The target is large ribosomal subunit protein uL23: MEIIIKPVLTEKMTALTDKQRKVAFIVAKEANKIEIKKAVEAMYGVNVLAVNTQRYQGTAKSRYTKAGVISGRTNSFKKAIVTLAEGDSIDFFSNI

The starting antibody Fv, with VH and VL each numbered sequentially: VH: EVKLQESGPSLVKPSQTLSLTCSVTGDSKYKYQISWIRQFPGNRLEYMGFVNYDGDTNYNPSLKSRISITRDTSKNQYYLDLNSVTTEDTAVYYCANQKIRYWGQGTTVTVSS VL: DIELTQSPATLSVTPGNSVSISCRASQSVTDSNGRTYLFWYQQKSHESPRLLIKYASYLESGIPSRFSGSGSGTDFTLSINSVETEDLAVYFCQQSSDSTVTFGGGTKLEIK

Backbone model:
């Protein structure tokens, strides 16, 4: 199971990266903070000081069947904001 | 703490393929960037290339015709193949994680008849 | 390839004194955003290299504070303040600012 799905590369998150050594990722919904820290450290060779997670609810969706209403959500995900140690950085626009 | 250990033959004959394994300790669900570096007699270090966390590779152009870096992430093993070796390939071979932060112990390979 | 030239090749020092090791790059290793892709390693006899300094000036976690790095562009210095006997080693600079990675030739620090 992949823990780190993709980086969040919005202009807001890019500014946060530049100023506060914080990088955001979309992560597996079942991943805990320890797993996220270790996965980022393995992928990018950085030291992670902290992980903060937010769970985002997807769009509520209902479907009517003969047996009743089936309710669920689409596109739910977990976002992690990772704080890097001083002197560490991740450059998504370079090879190394 | 991630630990790396190189293994493979210590003696390879000229024109053969040198094959080395880097074993990475820890949970195999994590994907690593692993680099190979060699150190010649006289201390000179040469970067050979890497395999990225997604499996993409990047090779030193001077070795590109002879080198292959592969992996088996389920075993946490990363492999170096260097084809058509000569005595000039005699060196200590290291694997290292991304940013060349942690190095294995190294393995000495002698290319000799 | 960016060549890295280290000087001196050998340096001898009495414990407690300070030393500086130079690394000069044939081309700038600082990108347009000001990030400098220059790293310093220590290699003790019969050991693998150990990372000391990241991005020219940032101390790696667990490295004693007597080590420091400075410089930008093409000229870089590793400084060891109050050298200790365990600092006997060969020191290498390394760059990764281009599509290739290169190392300096090393500086051997001897302790008197």

All structures and binding outcomes here are predictions from modelled interfaces, not measurements.

What does VH Lys29→Tyr + VH Tyr102→Ile + VL Tyr58→Lys do to the starting design? Lys29 lies against target Ile3 and salt-bridges to Glu35, Tyr102 grazes target Asn47, and Tyr58 rests on target Glu86 and Gly87. Predicted binding is sharply reduced, and no reliable pose emerges. Losing both a charge pair and a packed ring may be responsible. The starting design remains the template, the best so far, on which the next variant is built.

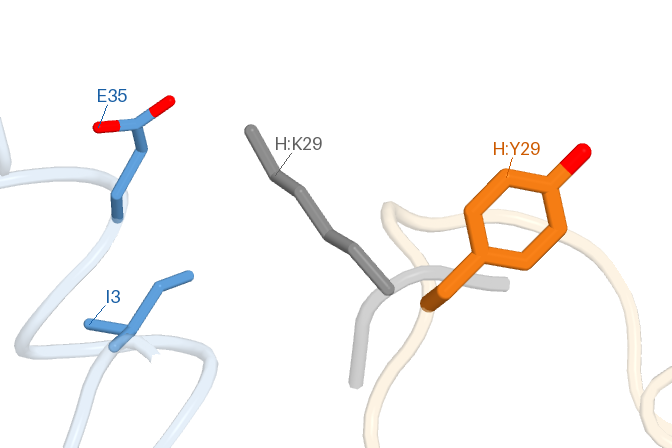
VH Lys29→Tyr, overlaid on the earlier pose near target Ile3 and Glu35, with the old side chain gray, the new one orange and the target blue. In every panel, a dashed line is a polar contact in that particular model; the text goes by what most predictions agree on, which may be fewer bonds.

How does VH Arg101→Lys + VL Arg35→His fare? Arg101 hydrogen-bonds to the target's Gly45 backbone and pairs with Asp88, while Arg35 hydrogen-bonds to target Ser89. The variant is predicted to bind far more weakly and cannot be placed with confidence. Lysine keeps the charge, but may be unable to bridge separate partners as arginine's broad guanidinium group does.

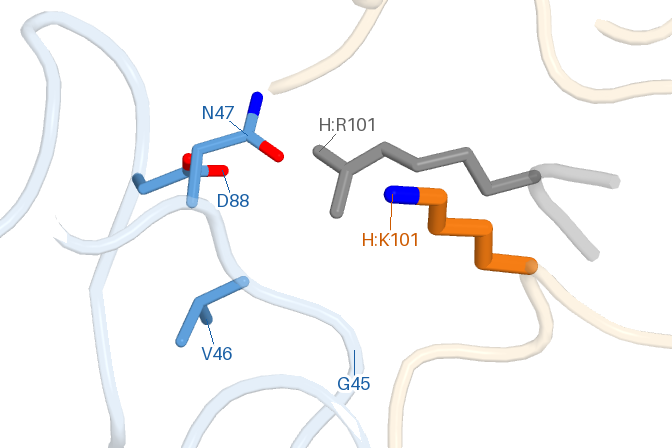
VH Arg101→Lys beside target Gly45 and Asp88.

What about VL Ser99→Asp alone? This CDR-L3 serine has no steady contact with the target. The substitution is predicted to be neutral and is not kept. The aspartate settles against target Asn95, and VL Ser96 meets target Ile96, but these contacts apparently add little.

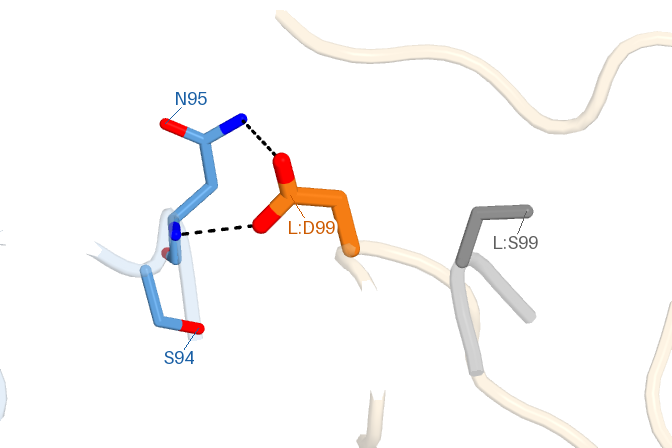
VL Ser99→Asp near target Ser94 and Asn95.

What follows from VH Lys31→Met + VH Tyr53→Met + VH Lys99→Leu? Lys31 forms a salt bridge with target Glu2, Tyr53 sits on target Met43 and Tyr44, and Lys99 lies against target Gly45. The modelled interface deteriorates badly, leaving no trustworthy pose. Removing two positive charges and a ring may be too much against this acidic surface, though the effects cannot be separated.

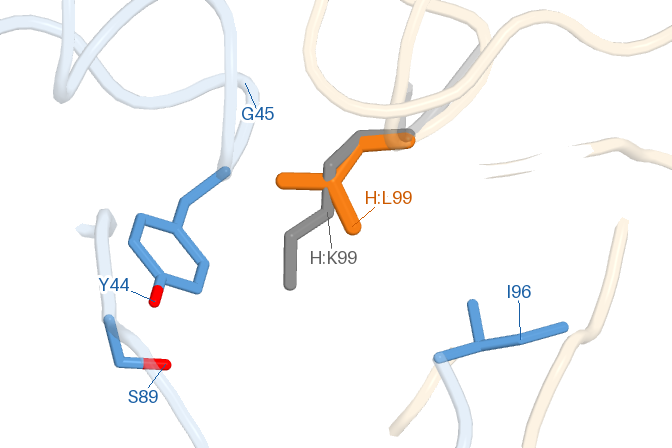
VH Lys99→Leu, overlaid on the earlier pose near target Tyr44, Gly45 and Ser89.

Where does VH Gln98→Asn + VL Arg35→Lys + VL Tyr37→Arg lead? Gln98 nestles against target Tyr44 and Gly45, while Arg35 and Tyr37 hydrogen-bond to target Ser89 and Asp91, respectively. Predicted binding is improved, and this variant becomes the template. Asn98 keeps the Gly45 contact, Lys35 only brushes Ser89, and Arg37 forms a salt bridge with Asp91, which also gains a hydrogen bond from VL Asn33. Better pairing with that carboxylate plausibly drives the gain, even as VH Lys31 loses its bridge to target Glu2.

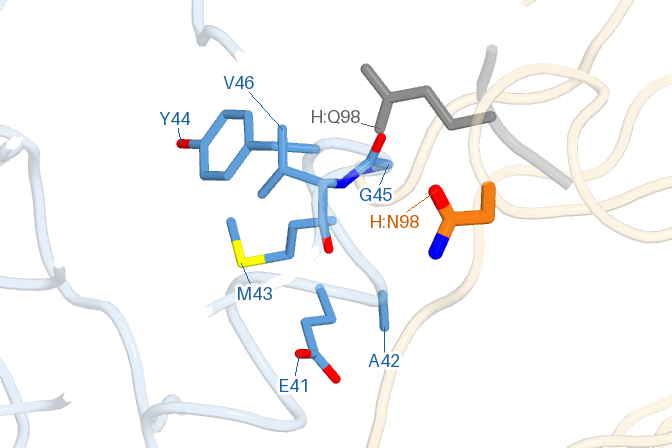
VH Gln98→Asn among target Met43, Tyr44 and Gly45.

What is the effect of VH Tyr102→His + VL Tyr55→Asp? Tyr102 skims target Asn47, and Tyr55 leans on target Gly87. Predicted binding is essentially unchanged, so the template stays. His102 finds no steady partner and Asp55 scarcely reaches Gly87, but VL Lys54 now packs there, perhaps compensating.

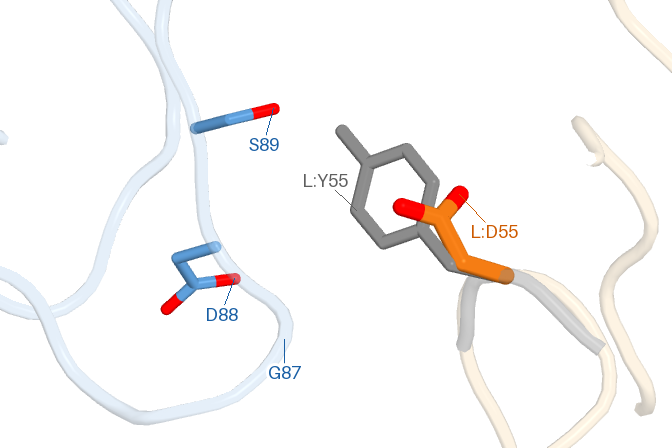
VL Tyr55→Asp beside target Gly87, Asp88 and Ser89.

How does the template respond to VL Asp31→Glu + VL Asn33→Glu + VL Tyr58→Lys? Asp31 sits near the like charge of target Asp91, Asn33 hydrogen-bonds to that residue, and Tyr58 covers target Glu86 and Gly87. The combination is predicted to be strongly deleterious. Glu31 has no steady contact, Glu33 puts a negative charge beside Asp91, and Lys58 retains only Gly87. Repulsion in place of a hydrogen bond, along with reduced packing, probably explains the drop.

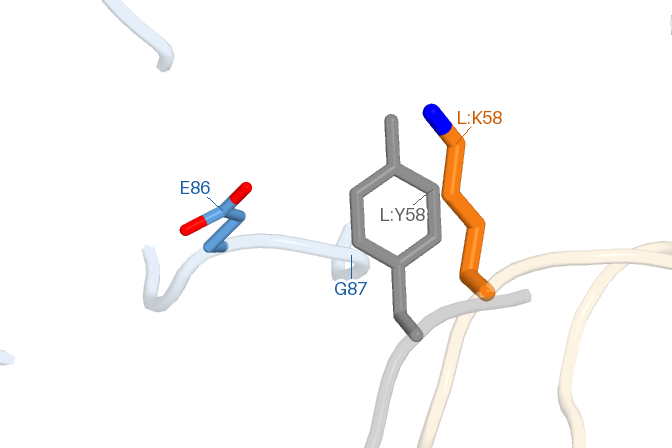
VL Tyr58→Lys beside target Glu86 and Gly87.

What does VL Ser99→Asp do on the present template? The serine again has no lasting target contact. This time the substitution is predicted to strengthen binding, and it is carried forward. Asp99 hydrogen-bonds to target Ser94, VH Tyr47 meets target Ile96, and VH Asn98 adds packing on target Tyr44 and a hydrogen bond to the Met43 backbone. The benefit seems to depend on the earlier substitutions, perhaps through a small shift in how the whole Fv sits.

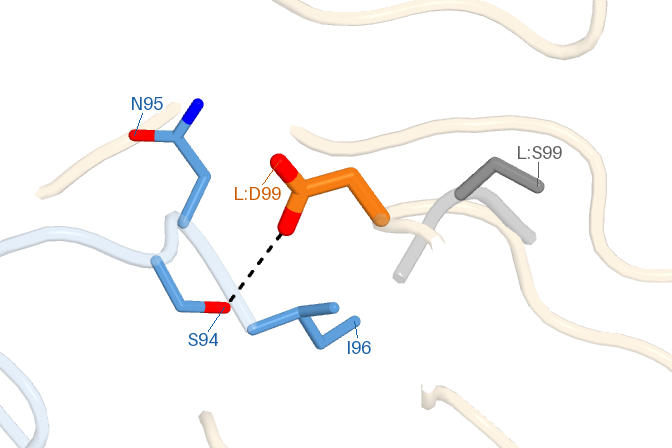
VL Ser99→Asp near target Ser94, Asn95 and Ile96.

What comes of VH Tyr30→Val + VH Tyr53→Ile + VL Ser96→Pro? Tyr30 spreads across target Ile3, Glu35, Lys38 and Ala39, Tyr53 contacts target Met43 and Tyr44, and Ser96 just reaches target Ile96. Predicted binding falls steeply. Ile53 keeps its partners and Pro96 packs against Ile96, but Val30 touches only Ala39 and Met43, and VH Lys29 loses its salt bridge to Glu35. Valine is probably too small to cover the helix face as tyrosine does.

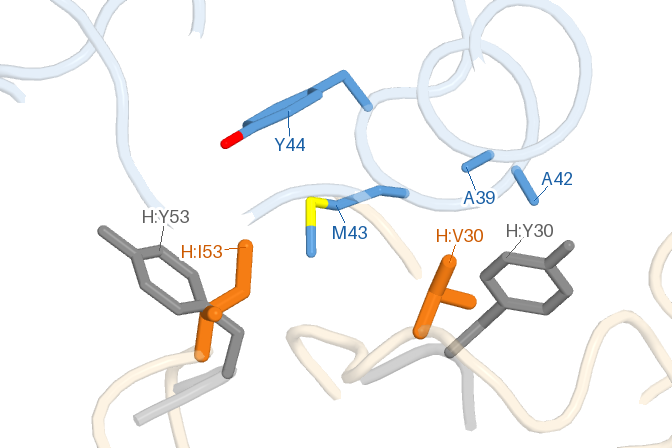
VH Tyr30→Val + VH Tyr53→Ile near target Ala39, Met43 and Tyr44, with the old binder overlaid on the new pose.

And VL Tyr58→Asn + VL Asp99→Pro? Tyr58 lies over target Glu86 and Gly87, and Asp99 hydrogen-bonds to target Ser94. The pair is predicted to weaken binding greatly. Asn58 touches Gly87 and bonds to its backbone but gives up Glu86, while Pro99 has no steady contact. A small amide may be a poor substitute for the ring, and proline could also distort CDR-L3.

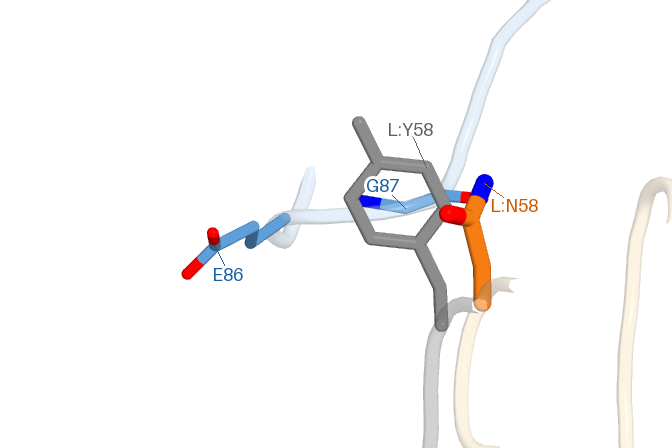
VL Tyr58→Asn beside target Glu86 and Gly87.

What happens with VH Asn98→Lys + VL Lys54→Thr? Asn98 bonds to the target's Met43 backbone and touches Tyr44, while the framework residue Lys54 pairs with target Asp88. The modelled interface deteriorates markedly. Lys98 contacts target Ile96 instead, and Thr54 trades the salt bridge for a hydrogen bond to the Gly87 backbone. VH Lys29 and Tyr30 also lose their packing on target Glu35, suggesting that the disturbance spreads.

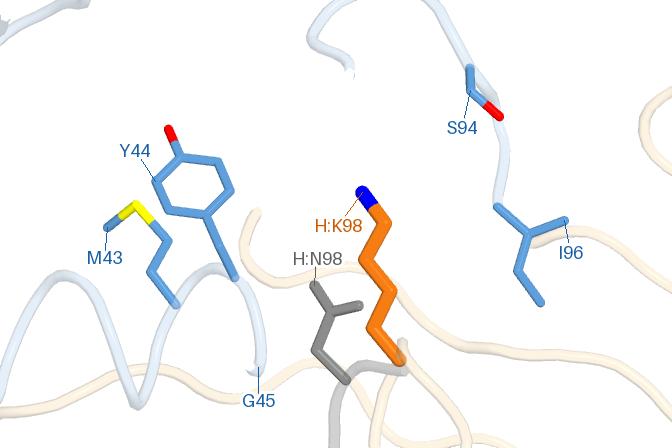
VH Asn98→Lys among target Met43, Tyr44 and Ile96.

What is the result of VH Tyr30→Asn + VL Arg37→Tyr? Tyr30 spans target Ile3, Glu35, Lys38 and Ala39, and in this template Arg37 hydrogen-bonds to the target's Ile96 backbone. The variant is predicted to bind much more weakly, with no dependable pose. Since the starting design holds a pose with VL Tyr37, shrinking Tyr30 is the likelier cause, though the reversion may contribute.

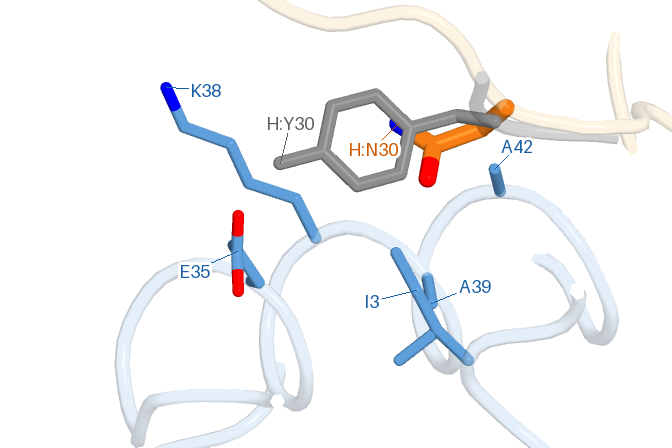
VH Tyr30→Asn, overlaid on the earlier pose near target Ile3, Glu35, Lys38 and Ala39.

How about VL Lys35→Asn + VL Val101→Ser? Lys35 lightly touches target Ser89, and Val101 presses against target Ile96. Predicted binding is greatly reduced. Asn35 still brushes Ser89, but Ser101 hardly reaches Ile96, and VL Asp99 loses its bond to target Ser94. Thinner hydrophobic cover for the isoleucine may matter, as may the lost positive charge.

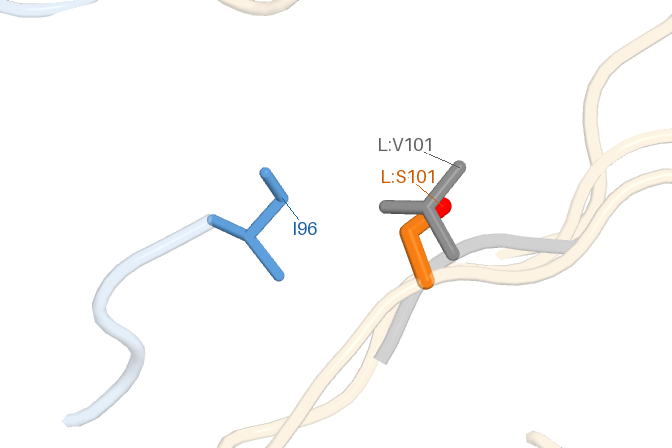
VL Val101→Ser beside target Ile96.

What does VL Tyr58→Arg do by itself? The tyrosine rests on target Glu86 and Gly87. This single substitution is predicted to be highly deleterious. Arg58 merely grazes Gly87 and Ser89, forming no salt bridge with Glu86, and VH Asn98 loses its bond to the target's Met43 backbone. New contacts elsewhere do not compensate. A flat ring seems to suit this exposed glycine, which fits the losses in variants carrying lysine or asparagine here.

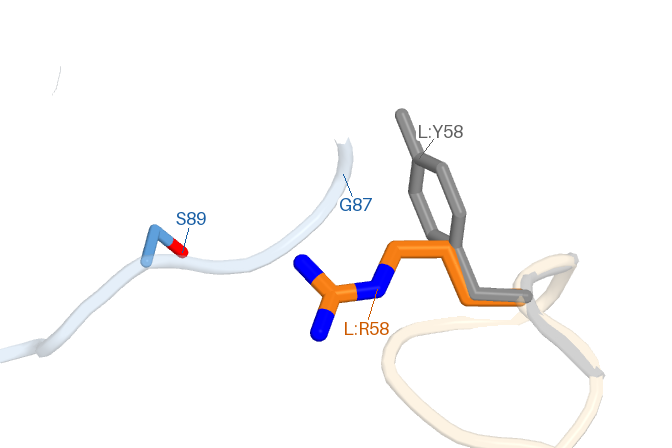
VL Tyr58→Arg near target Gly87 and Ser89, with the old binder overlaid on the new pose.

Where does VH Ser35→Ala + VL Glu60→Tyr leave the design? Ser35 has only a glancing contact with target Ile96, as does Glu60 with target Asn47. Predicted binding drops heavily, and the pose becomes uncertain. Such faint contacts do not explain the result.

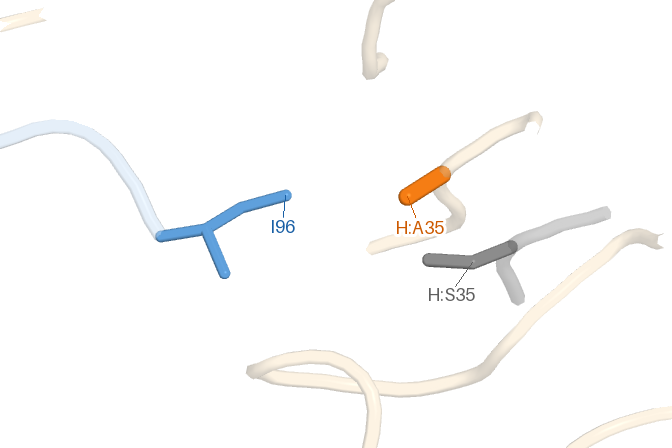
VH Ser35→Ala near target Ile96.

What does VH Tyr32→Trp + VH Asn97→Thr bring? Tyr32 sits on target Ala42, and Asn97 skirts target Gly45. The variant is predicted to bind more tightly and becomes the template. Trp32 stays on Ala42, Thr97 has no steady target contact, and VH Lys99 exchanges its packing on Gly45 for a hydrogen bond to the target's Tyr44 backbone. The larger ring may cover the alanine better, or threonine may reshape CDR-H3.

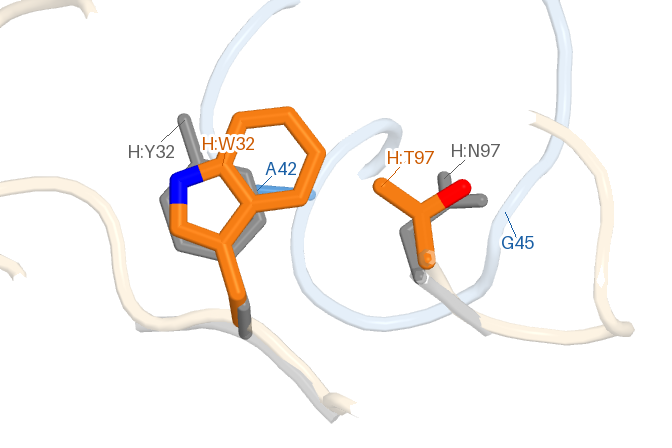
VH Tyr32→Trp + VH Asn97→Thr near target Ala42 and Gly45.

What changes with VL Asp99→Gly? The aspartate now only brushes target Ser94, Asn95 and Ile96. The substitution is predicted to be neutral, and Asp99 is retained. Glycine makes no steady contact, so a side chain that helped earlier appears dispensable in this setting.

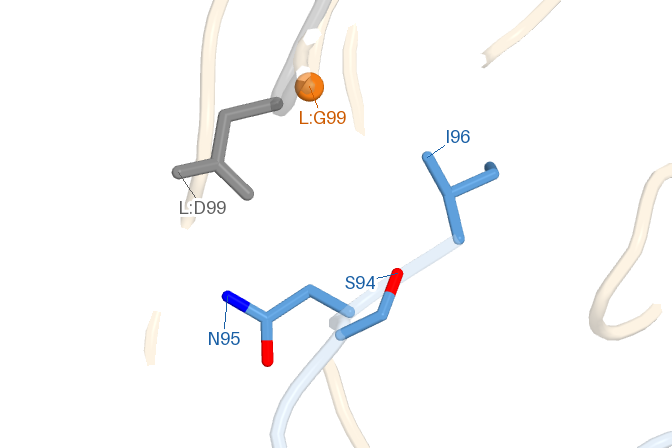
VL Asp99→Gly near target Ser94, Asn95 and Ile96.

What about VH Trp32→Met? The tryptophan lies over target Ala42. The swap is predicted to weaken binding severely. Met32 still touches Ala42, and VH Asp27 gains a salt bridge to target Lys38, but VH Lys29 loses its packing on target Ile3 and Glu35, and VH Arg101 its bridge to target Asp88. A rigid aromatic ring may steady the pose in a way that flexible methionine cannot.

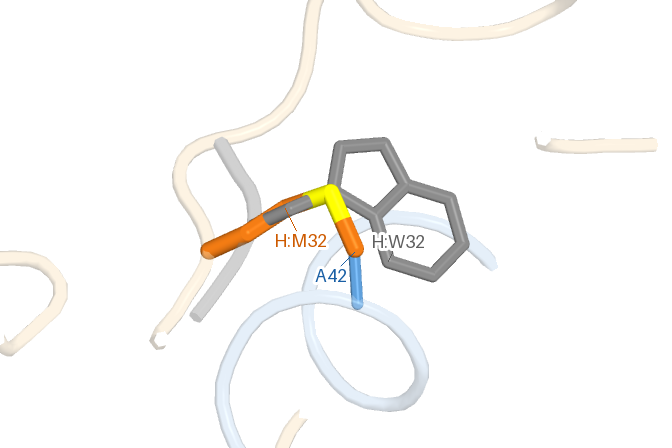
VH Trp32→Met beside target Ala42.

The best design carries VH Tyr32→Trp + Asn97→Thr + Gln98→Asn and VL Arg35→Lys + Tyr37→Arg + Ser99→Asp. It has a confidently modelled interface and is predicted to bind far more tightly than the starting Fv.

Its sequence is: VH: EVKLQESGPSLVKPSQTLSLTCSVTGDSKYKWQISWIRQFPGNRLEYMGFVNYDGDTNYNPSLKSRISITRDTSKNQYYLDLNSVTTEDTAVYYCATNKIRYWGQGTTVTVSS VL: DIELTQSPATLSVTPGNSVSISCRASQSVTDSNGKTRLFWYQQKSHESPRLLIKYASYLESGIPSRFSGSGSGTDFTLSINSVETEDLAVYFCQQSSDDTVTFGGGTKLEIK

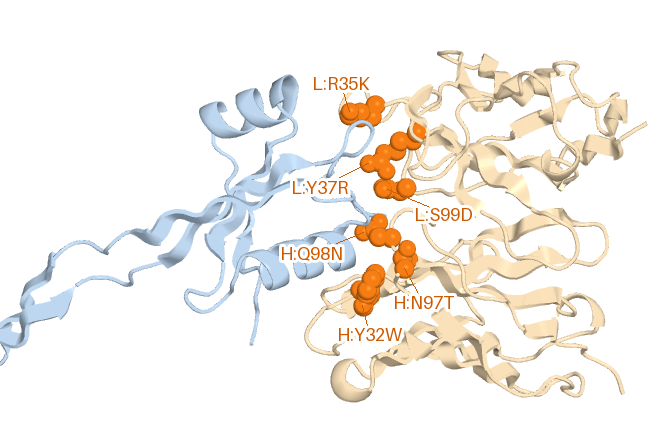
The whole final complex, with the target pale blue, the binder pale orange and the side chains that differ from the start as orange spheres.

Against this target, the predictions favor aromatic rings over small residues: VH Tyr30 across the helix around target Ala39, VH Trp32 on target Ala42, and VL Tyr58 on target Glu86 and Gly87. The last two have the firmest support, from single substitutions. VH Tyr53 covers target Met43 and Tyr44, and VH Phe50 gives target Ile96 a hydrophobic partner.

They also favor well-placed positive charges, with VH Lys29 at target Glu35, VH Arg101 and VL Lys54 at target Asp88, and VL Arg37 at target Asp91, supported by neutral VL Asn33. In CDR-H3, VH Asn98, Lys99 and Arg101 supply hydrogen bonds to the target backbone from Met43 to Gly45. VH position 102 and VL positions 55 and 99 appear more forgiving.

The predictions argue against replacing the key rings with smaller or flexible side chains, breaking the salt bridges to target Glu35 and Asp88, or adding negative charge beside target Asp91. Even an acidic neighborhood does not always call for a positive residue: at VL position 58, they favor the ring.